# Side-chain recognition between a minibinder and a DUF4214 protein

The target was a DUF4214 domain-containing protein from Oxalobacteraceae, possibly a single domain of it. Its binding site comprised a helical surface of mixed hydrophobic and polar character and the neighbouring loops.

Target sequence: MSSTTFEIEKLYIEFFNRPADAGGLQFYVNAVNNGATITQVAHAMENSAEYKANFTTQWSTGVDSSVDHAFMNMFDHHASMQELNVWGYKFMDALVNHTPTSDVIMQIADAATGADLQHLMQKVTNALPVQLVGVQSHEVHDVAIA

Starting minibinder, 83 residues: DEEIARFALGFILRRVEQSPDHSEESVRALIAKGERILRYLEEYDRRNPGFLPEQIGMEPRPDMSYEEFVRAFVRQAIARARA

A model of the two together, with the target as the first chain:
Amino acid sequence: MSSTTFEIEKLYIEFFNRPADAGGLQFYVNAVNNGATITQVAHAMENSAEYKANFTTQWSTGVDSSVDHAFMNMFDHHASMQELNVWGYKFMDALVNHTPTSDVIMQIADAATGADLQHLMQKVTNALPVQLVGVQSHEVHDVAIA
Amino acid sequence: DEEIARFALGFILRRVEQSPDHSEESVRALIAKGERILRYLEEYDRRNPGFLPEQIGMEPRPDMSYEEFVRAFVRQAIARARA
């Protein structure tokens, strides 16, 4: 399957901690095929009610809760104090400069290394749709028995 | 704008609370790292008088320079963290 599908599922994990539904996946794959960038897709997702529910903060929860939510989505662990400081300042800078907070969340994903990177990639791989015909290595294994 | 101002204030106050000694030196270092955030707060409070007085008890002082604003903010942030 195309790298476009992988990148869109990665955004769903980053922002929503779930696989894309079939309709959403088809919509955004078509948008990219028609010239949208992955960044433009992310900015569109930022406008969704679901993104706002995950990353719009209240006074009592603050920006640190938004950064921690991103870490839980991607890595299934809480952000450390050092990670909250690095990414909290970047998230606040985005808010005060009126730039997309989804850019900061994508930067957290892009900065991942080691176990965090491996965990994120596994979550995205697990979110990919199952394709009985298009998965050549799996299909060759199963069919060769006949 | 008010939502962003509340987030900015909470972010800075939380960093002050978490500082190791609540000293003026330590808090000023945090404020310097967050200068853009603090300038946003200063401008917001100027446009919306009463915001910082209500939120942290800072006395209203029209026509403060940025440096005077920082000094007043640091004093209130330390007092709040020690309470």
């Amino acid at each position: 399957m195309s790298s476009t599908t992988f990148e869109i599922e990665k955004l769903y994990i980053e922002f929503f901690n779930r696989p894309a539904d079939a309709g959403g996946l088809q919509f955004y794959v078509n948008a990219v095929n028609n010239g949208a960038t992955i960044t433009q897709v992310a900015h569109a997702m930022e406008n969704s009610a679901e993104y706002k529910a995950n990353f719009t903060t209240q006074w009592s929860t603050g920006v640190d809760s938004s950064v921690d939510h991103a870490f839980m989505n991607m890595f299934d662990h809480h952000a450390s104090m050092q990670e909250l400081n690095v990414w909290g300042y970047k998230f606040m800078d985005a808010l005060v400069n009126h730039t997309p907070t989804s850019d900061v969340i994508m930067q957290i994903a892009d900065a991942a290394t080691g176990a965090d990177l491996q965990h994120l990639m596994q979550k995205v791989t697990n979110a990919l749709p199952v394709q009985l015909v298009g998965v050549q290595s799996h299909e060759v294994h199963d069919v060769a028995i006949a | 704008d008010e939502e962003i101002a509340r987030f900015a204030l909470g972010f800075i106050l939380r960093r002050v609370e978490q500082s190791p000694d609540h000293s003026e030196e330590s808090v000023r270092a945090l404020i310097a790292k967050g200068e853009r955030i603090l300038r946003y707060l200063e401008e917001y409070d100027r446009r919306n008088p009463g915001f910082l007085p209500e939120q942290i008890g800072m006395e209203p002082r029209p026509d403060m320079s940025y440096e005077e604003f920082v000094r007043a903010f640091v004093r209130q942030a330390i007092a709040r963290a020690r309470a």

All structures and changes in binding described here were predicted by computation, and none was measured. Each design was compared with its parent, the best design up to that point.

## 1. Arg15 to His, Arg36 to Ser

Changing Arg15 to His and Arg36 to Ser seemed to hurt predicted binding severely. In the parent, Arg15 on helix 1 formed a salt bridge with target Asp64 and hydrogen bonds to target Asn85 and the Leu84 backbone. Arg36 on helix 2 lay against target Val96 and Asn97. The shorter, mostly neutral histidine probably could not sustain the Arg15 network, although no reliable complex emerged to show this.

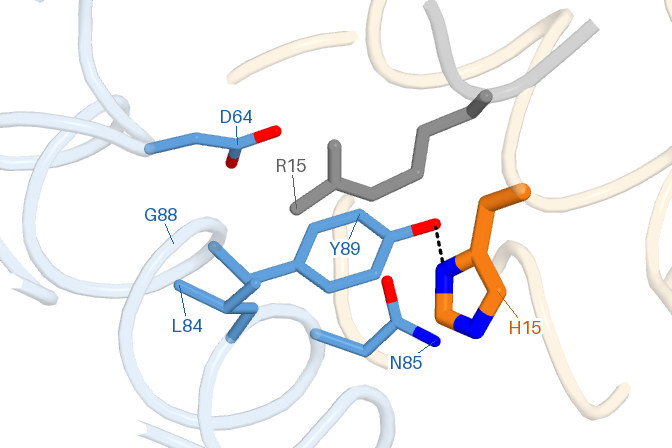
Arg15 to His near target Asp64, Leu84 and Asn85, with the old side chain gray, the new one orange and target residues blue. Dashes in these pictures mark polar contacts in a single prediction; the text goes by what most predictions agree on, which may be fewer bonds.

## 2. Lys33 to Arg, Arg36 to Gln

Were the binder to take on Lys33 to Arg and Arg36 to Gln, the expected result would be improved binding. Position 33 stayed against target Tyr89. Gln36 exchanged packing against target Val96 and Asn97 for contact with Asp93 and a hydrogen bond to Asn97, while the binder's Leu30 backbone gained a hydrogen bond to target Tyr89. These polar contacts may have supplied the gain, and the design became the parent.

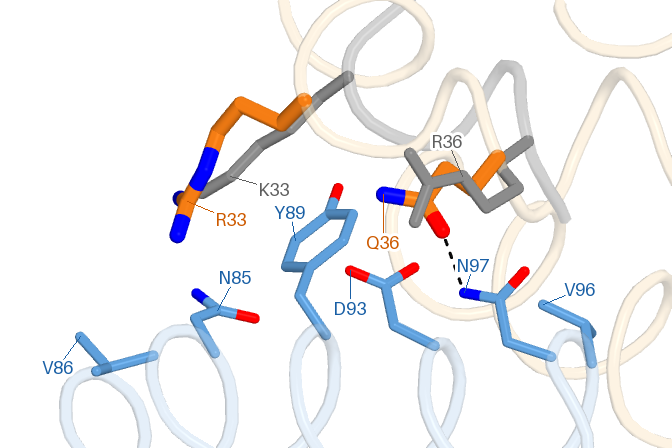
Lys33 to Arg and Arg36 to Gln beside target Tyr89, Asp93 and Asn97.

## 3. Gln18 to Ile, Leu30 to Tyr

With Gln18 to Ile and Leu30 to Tyr, affinity was estimated to be far lower than the parent's. Gln18 had touched target Met81, and the Leu30 backbone had bonded to target Tyr89. The variant could not be placed with confidence, so crowding by the new ring remained a conjecture.

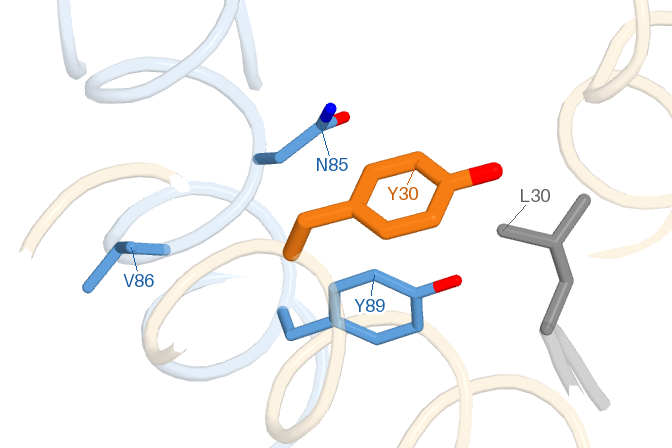
Leu30 to Tyr, overlaid on the parent's pose, near target Asn85, Val86 and Tyr89.

## 4. Ile4 to Glu, Ala8 to Phe

Ile4 to Glu with Ala8 to Phe appeared to damage modelled binding badly. On helix 1, Ile4 had rested against target Leu95 and Val96, and Ala8 had grazed target Met92 and Val96. No dependable structure resulted, but this hydrophobic patch plausibly disfavored a charge, a bulky ring, or both.

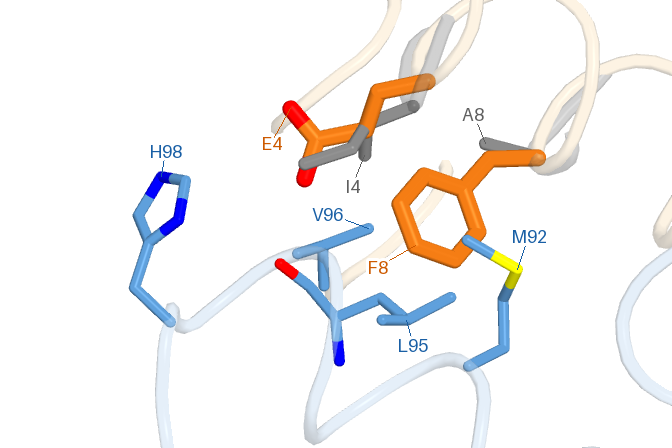
Ile4 to Glu and Ala8 to Phe, overlaid on the parent's pose, near target Met92, Leu95 and Val96.

## 5. Glu3 to Tyr, Arg15 to Met

Adopting Glu3 to Tyr and Arg15 to Met would, by prediction, bring a large loss of binding. The binding geometry became uncertain. Glu3 had made no steady contact, so suspicion fell on methionine, which lacks arginine's charge and hydrogen-bond donors for target Asp64 and Asn85.

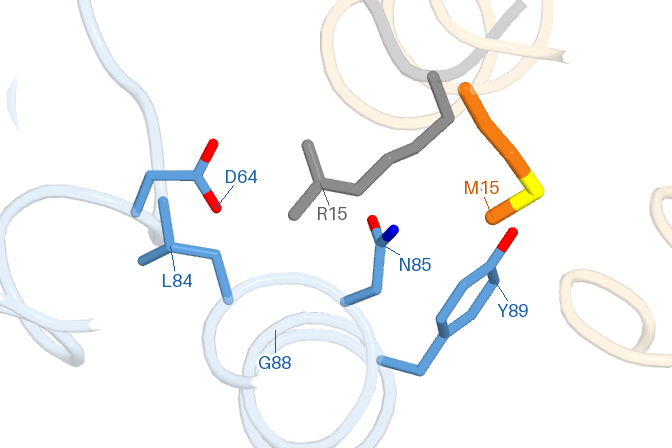
Arg15 to Met, overlaid on the parent's pose, near target Asp64, Leu84 and Asn85.

## 6. Arg28 to Ala, Glu43 to Arg

The variant carrying Arg28 to Ala and Glu43 to Arg had a higher estimated affinity than its parent. Neither helix 2 position touched the target steadily before or after, so contacts did not explain the gain. Both substitutions were carried forward.

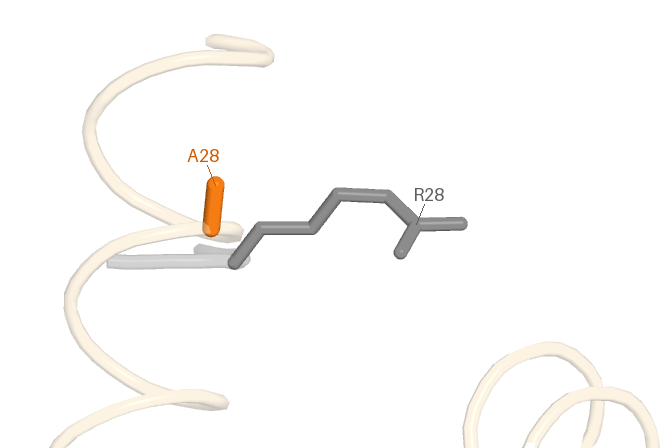
Arg28 to Ala, with no target residue close enough to be drawn.

## 7. Gly34 to Asn, Ile37 to Met

Gly34 to Asn with Ile37 to Met seemed to weaken computed binding. Asn34 turned a glancing contact with target Tyr89 into packing and a hydrogen bond, and Met37, like isoleucine, lay against target Tyr89 and Met92. Binder Phe7 lost target Thr57 and gained Leu95. The added contacts perhaps failed to repay the cost of burying an amide or ordering a flexible methionine.

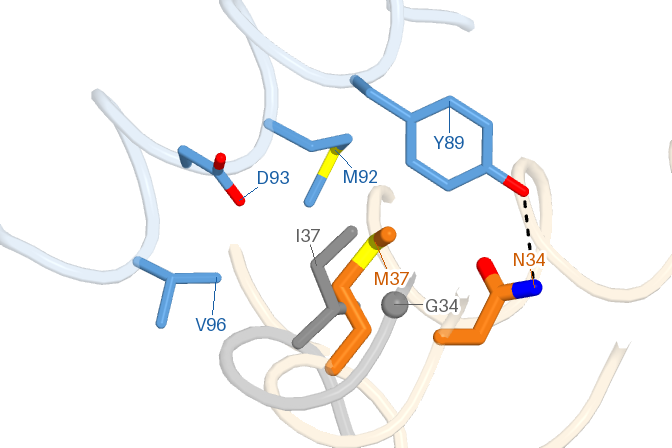
Gly34 to Asn and Ile37 to Met beside target Tyr89 and Met92.

## 8. Ile4 to Val, Leu30 to Glu, Arg33 to Lys

Were Ile4 changed to Val, Leu30 to Glu and Arg33 to Lys, a loss of binding would be expected. Glu30 gained hydrogen bonds to target Asn85 and Tyr89, and Lys33 also bonded to Asn85. However, the smaller Val4 lost target Leu95, and binder Arg6 and Phe7 lost contacts along the target's Thr57 to Trp59 loop. The lost packing may have outweighed the new bonds.

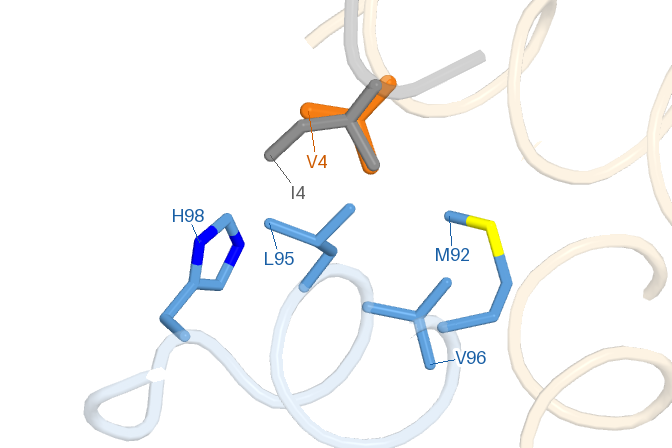
Ile4 to Val beside target Leu95 and Val96.

## 9. Arg33 to Leu, Gln36 to Ala

Estimated affinity fell far below the parent's with Arg33 to Leu and Gln36 to Ala. Arg33 had leaned on target Tyr89, and alanine could not reproduce the Gln36 side chain's hydrogen bonding at target Asn97. Without a trustworthy complex, their roles in the loss stayed unclear.

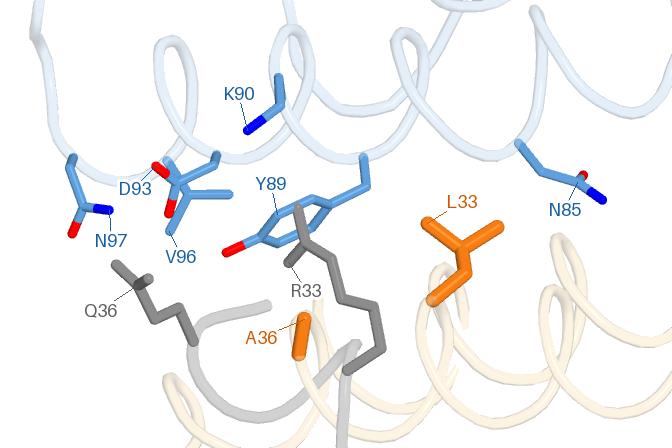
Arg33 to Leu and Gln36 to Ala near target Tyr89, Asp93 and Asn97.

## 10. Phe7 to Leu, Leu30 to Ile, Arg82 to Glu

Together, Phe7 to Leu, Leu30 to Ile and Arg82 to Glu seemed to help predicted binding. Leu7 retained contact with target Thr57, Trp59 and Met92 while trading Gln58 for Gly62, possibly fitting the loop better than the ring had. Binder position 30 still only brushed target Tyr89, and position 82, on helix 4, still made no steady contact. No substitution could be credited alone, and all three entered the new parent.

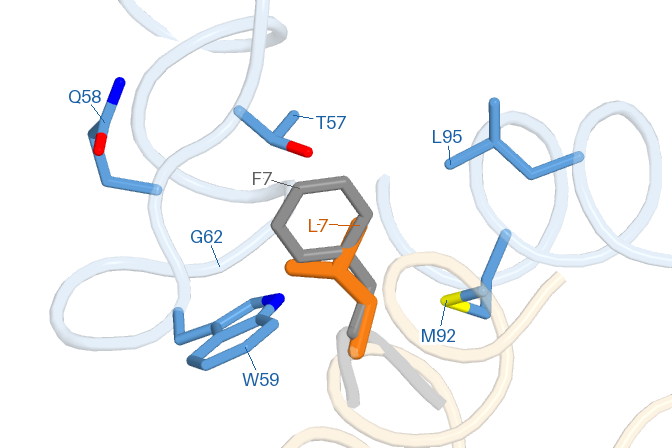
Phe7 to Leu among target Thr57, Trp59, Gly62 and Met92.

## 11. Glu3 to Met, Arg14 to Lys, Arg33 to Gly

Taking on Glu3 to Met, Arg14 to Lys and Arg33 to Gly would leave modelled binding about the same. Met3 stayed against target Trp59 but lost a backbone hydrogen bond to it. Gly33 gave up a salt bridge to target Asp93 and most contact with Tyr89, but removed a positive charge near target Lys90. That relief, and a new salt bridge from Lys14 to target Asp64, may have compensated. The parent was retained.

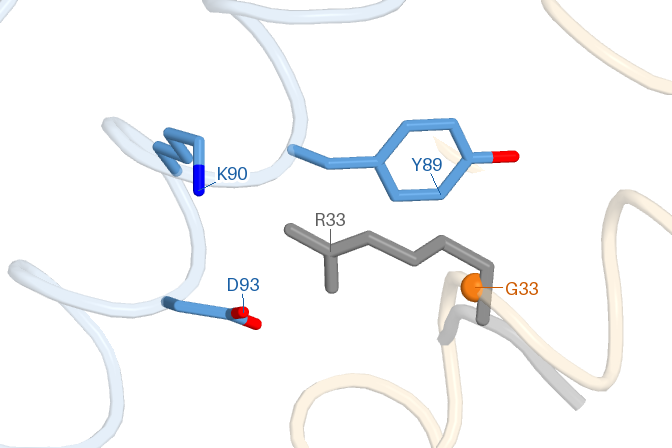
Arg33 to Gly beside target Tyr89, Lys90 and Asp93.

## 12. Leu7 to Gln, Ala8 to Gly, Arg15 to Asn

With Leu7 to Gln, Ala8 to Gly and Arg15 to Asn, affinity was estimated to be lower than the parent's. Gln7 bonded to the target's Val63 backbone but lost Trp59 and Met92, and Gly8 no longer reached target Val96. Asn15 replaced arginine's polar network with packing against target Tyr89. Binder Arg14 took over target Asp64 and Asn85, perhaps limiting the damage.

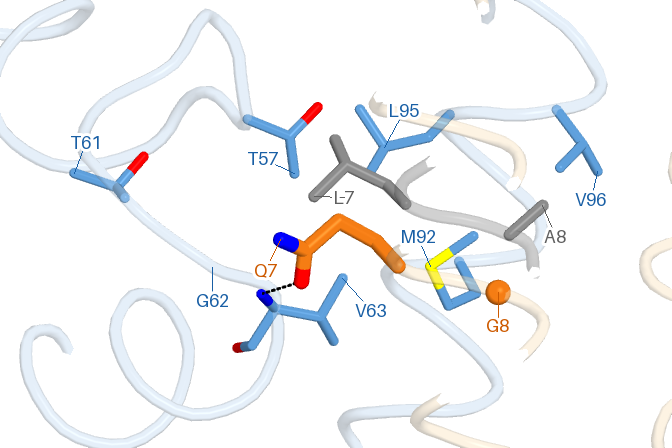
Leu7 to Gln and Ala8 to Gly near target Thr57, Val63 and Met92.

## 13. Asp1 to Ala, Ala8 to His, Phe11 to Leu

Asp1 to Ala, Ala8 to His and Phe11 to Leu appeared to impair computed binding greatly. Asp1 had only skimmed target His98, whereas Phe11 had covered target Gly88, Tyr89 and Met92. Removing that ring or enlarging position 8 were the likelier causes, though no convincing complex was obtained.

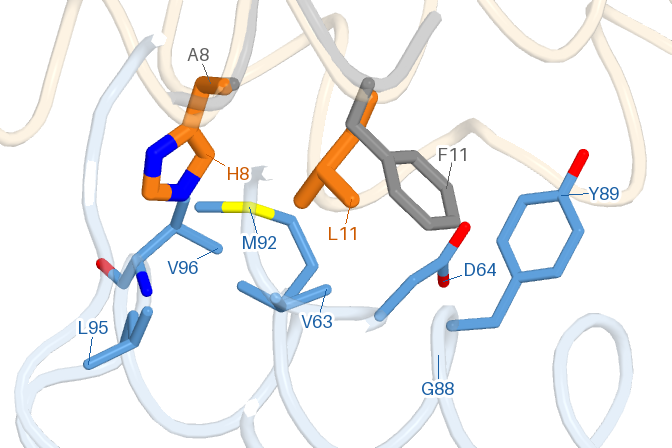
Ala8 to His and Phe11 to Leu, overlaid on the parent's pose, near target Gly88, Tyr89 and Met92.

## 14. Arg15 to Lys, Ile30 to Glu

Were the binder to acquire Arg15 to Lys and Ile30 to Glu, predicted binding would weaken. Lys15 kept a hydrogen bond to target Asn85 but lost Asp64 and the Leu84 backbone, suggesting that charge alone could not replace arginine's branched guanidinium group. Glu30 gained a backbone hydrogen bond to target Tyr89, while binder Leu7 lost target Trp59 and binder Arg33 lost its salt bridge.

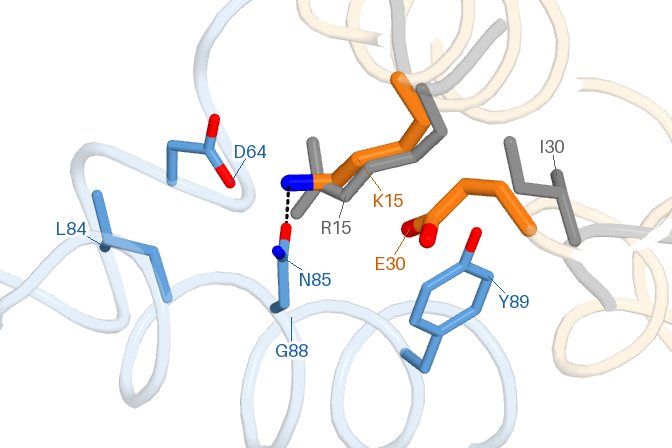
Arg15 to Lys and Ile30 to Glu near target Asp64, Asn85 and Tyr89.

## 15. Arg33 to Leu, Gly34 to Leu, Tyr40 to Trp

The variant with Arg33 to Leu, Gly34 to Leu and Tyr40 to Trp had a much lower estimated affinity than the parent. Leu34 settled against target Tyr89, and Trp40 added a hydrogen bond to the backbone of target Val96. Leu33 lost target Asp93 and most contact with Tyr89. Since design 11 had tolerated similar losses, added bulk may have been the greater problem.

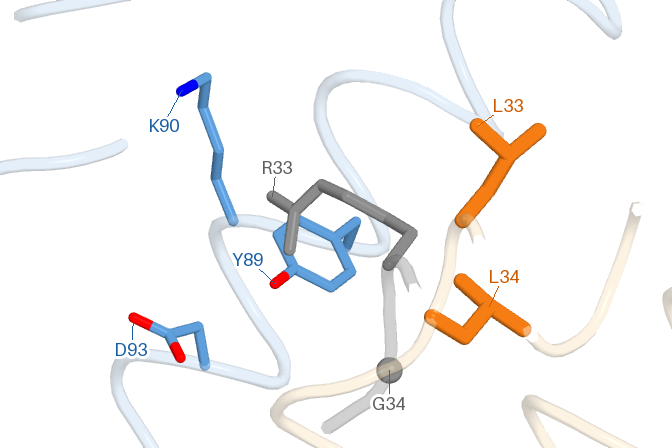
Arg33 to Leu and Gly34 to Leu beside target Tyr89, Lys90 and Asp93.

## 16. Ile4 to Tyr, Leu7 to Phe, Arg15 to Leu

Ile4 to Tyr, Leu7 to Phe and Arg15 to Leu seemed to hurt modelled binding sharply. The binder found no well-defined position. Earlier parents had accommodated Phe7, so likelier causes were leucine's inability to pair with target Asp64 and tyrosine's bulk against target Leu95 and Val96.

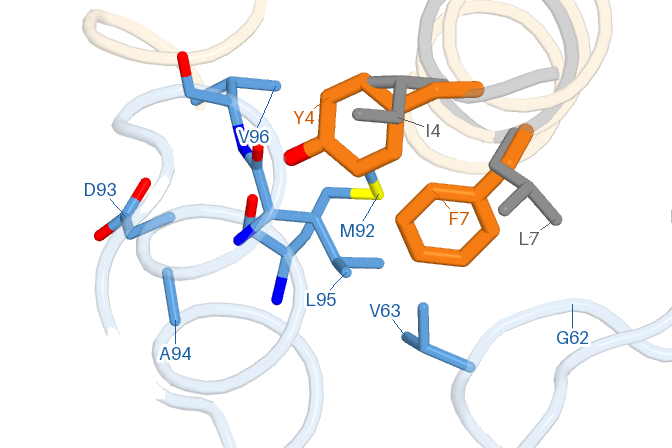
Ile4 to Tyr and Leu7 to Phe, overlaid on the parent's pose, near target Met92, Leu95 and Val96.

## 17. Arg6 to Tyr, Leu7 to Phe, Arg33 to Phe

Introducing Arg6 to Tyr, Leu7 to Phe and Arg33 to Phe would be expected to cause a large loss of binding. Arg6 and Leu7 had both met target Trp59, and Arg33 had paired with target Asp93. Adjacent rings may have crowded the target loop, but the structure was too uncertain to tell.

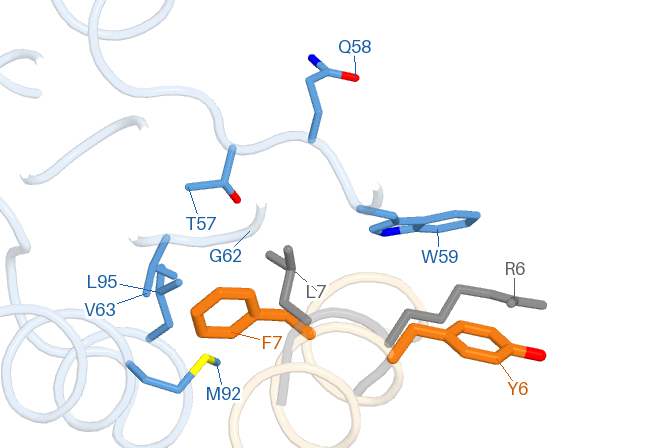
Arg6 to Tyr and Leu7 to Phe, overlaid on the parent's pose, near target Thr57, Trp59 and Met92.

## 18. Ala8 to Phe, Arg14 to Gln

With Ala8 to Phe and Arg14 to Gln, estimated affinity was far below the parent's. Arg14 had only grazed the target's Trp59 to Gly62 loop. As with every enlargement of position 8, no reliable complex emerged, suggesting little room beside target Met92 and Val96.

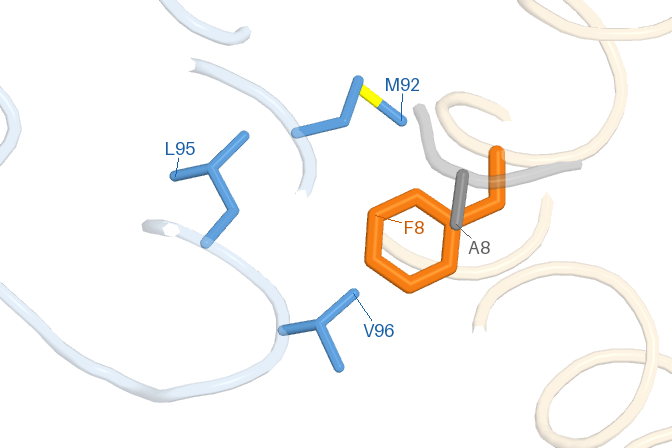
Ala8 to Phe near target Met92, Leu95 and Val96.

## What the target asked of a binder

Design 10 was the best overall, with a confidently modelled interface and far better predicted binding than the start. It carried Phe7 to Leu, Arg28 to Ala, Leu30 to Ile, Lys33 to Arg, Arg36 to Gln, Glu43 to Arg and Arg82 to Glu.

Final sequence: DEEIARLALGFILRRVEQSPDHSEESVAAIIARGEQILRYLERYDRRNPGFLPEQIGMEPRPDMSYEEFVRAFVRQAIARAEA

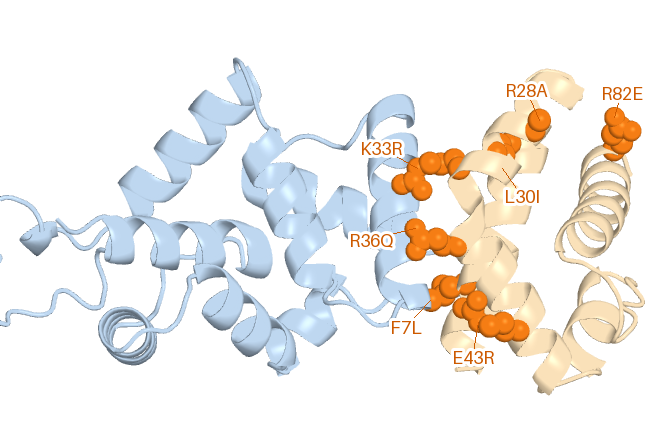
The final complex, with the target pale blue, the binder pale orange and side chains that differ from the start as orange spheres.

Because substitutions always came in groups, preferences at single positions remained inferences. On helix 1, the predictions favored a hydrophobic face: Ile4 against target Leu95 and Val96, Leu7 between the target's Trp59 loop and Met92, and Phe11 over target Gly88, Tyr89 and Met92. Binder Glu3 and Arg6 also met target Trp59. Arg15 supplied the polar anchor to target Asp64, Leu84 and Asn85, and every design replacing it fared worse.

On helix 2, they favored hydrophobic Ile37 against target Tyr89 and Met92, aromatic Tyr40 against target Val96, and the Gln36 amide bonded to target Asn97. Arg33 paired with target Asp93, although it was dispensable in one combination. The predictions argued against bulk at binder positions 8 and 34, a charged, shorter or aromatic residue at 4, large hydrophobic residues at 33, and new hydrogen bonds gained at the expense of existing packing.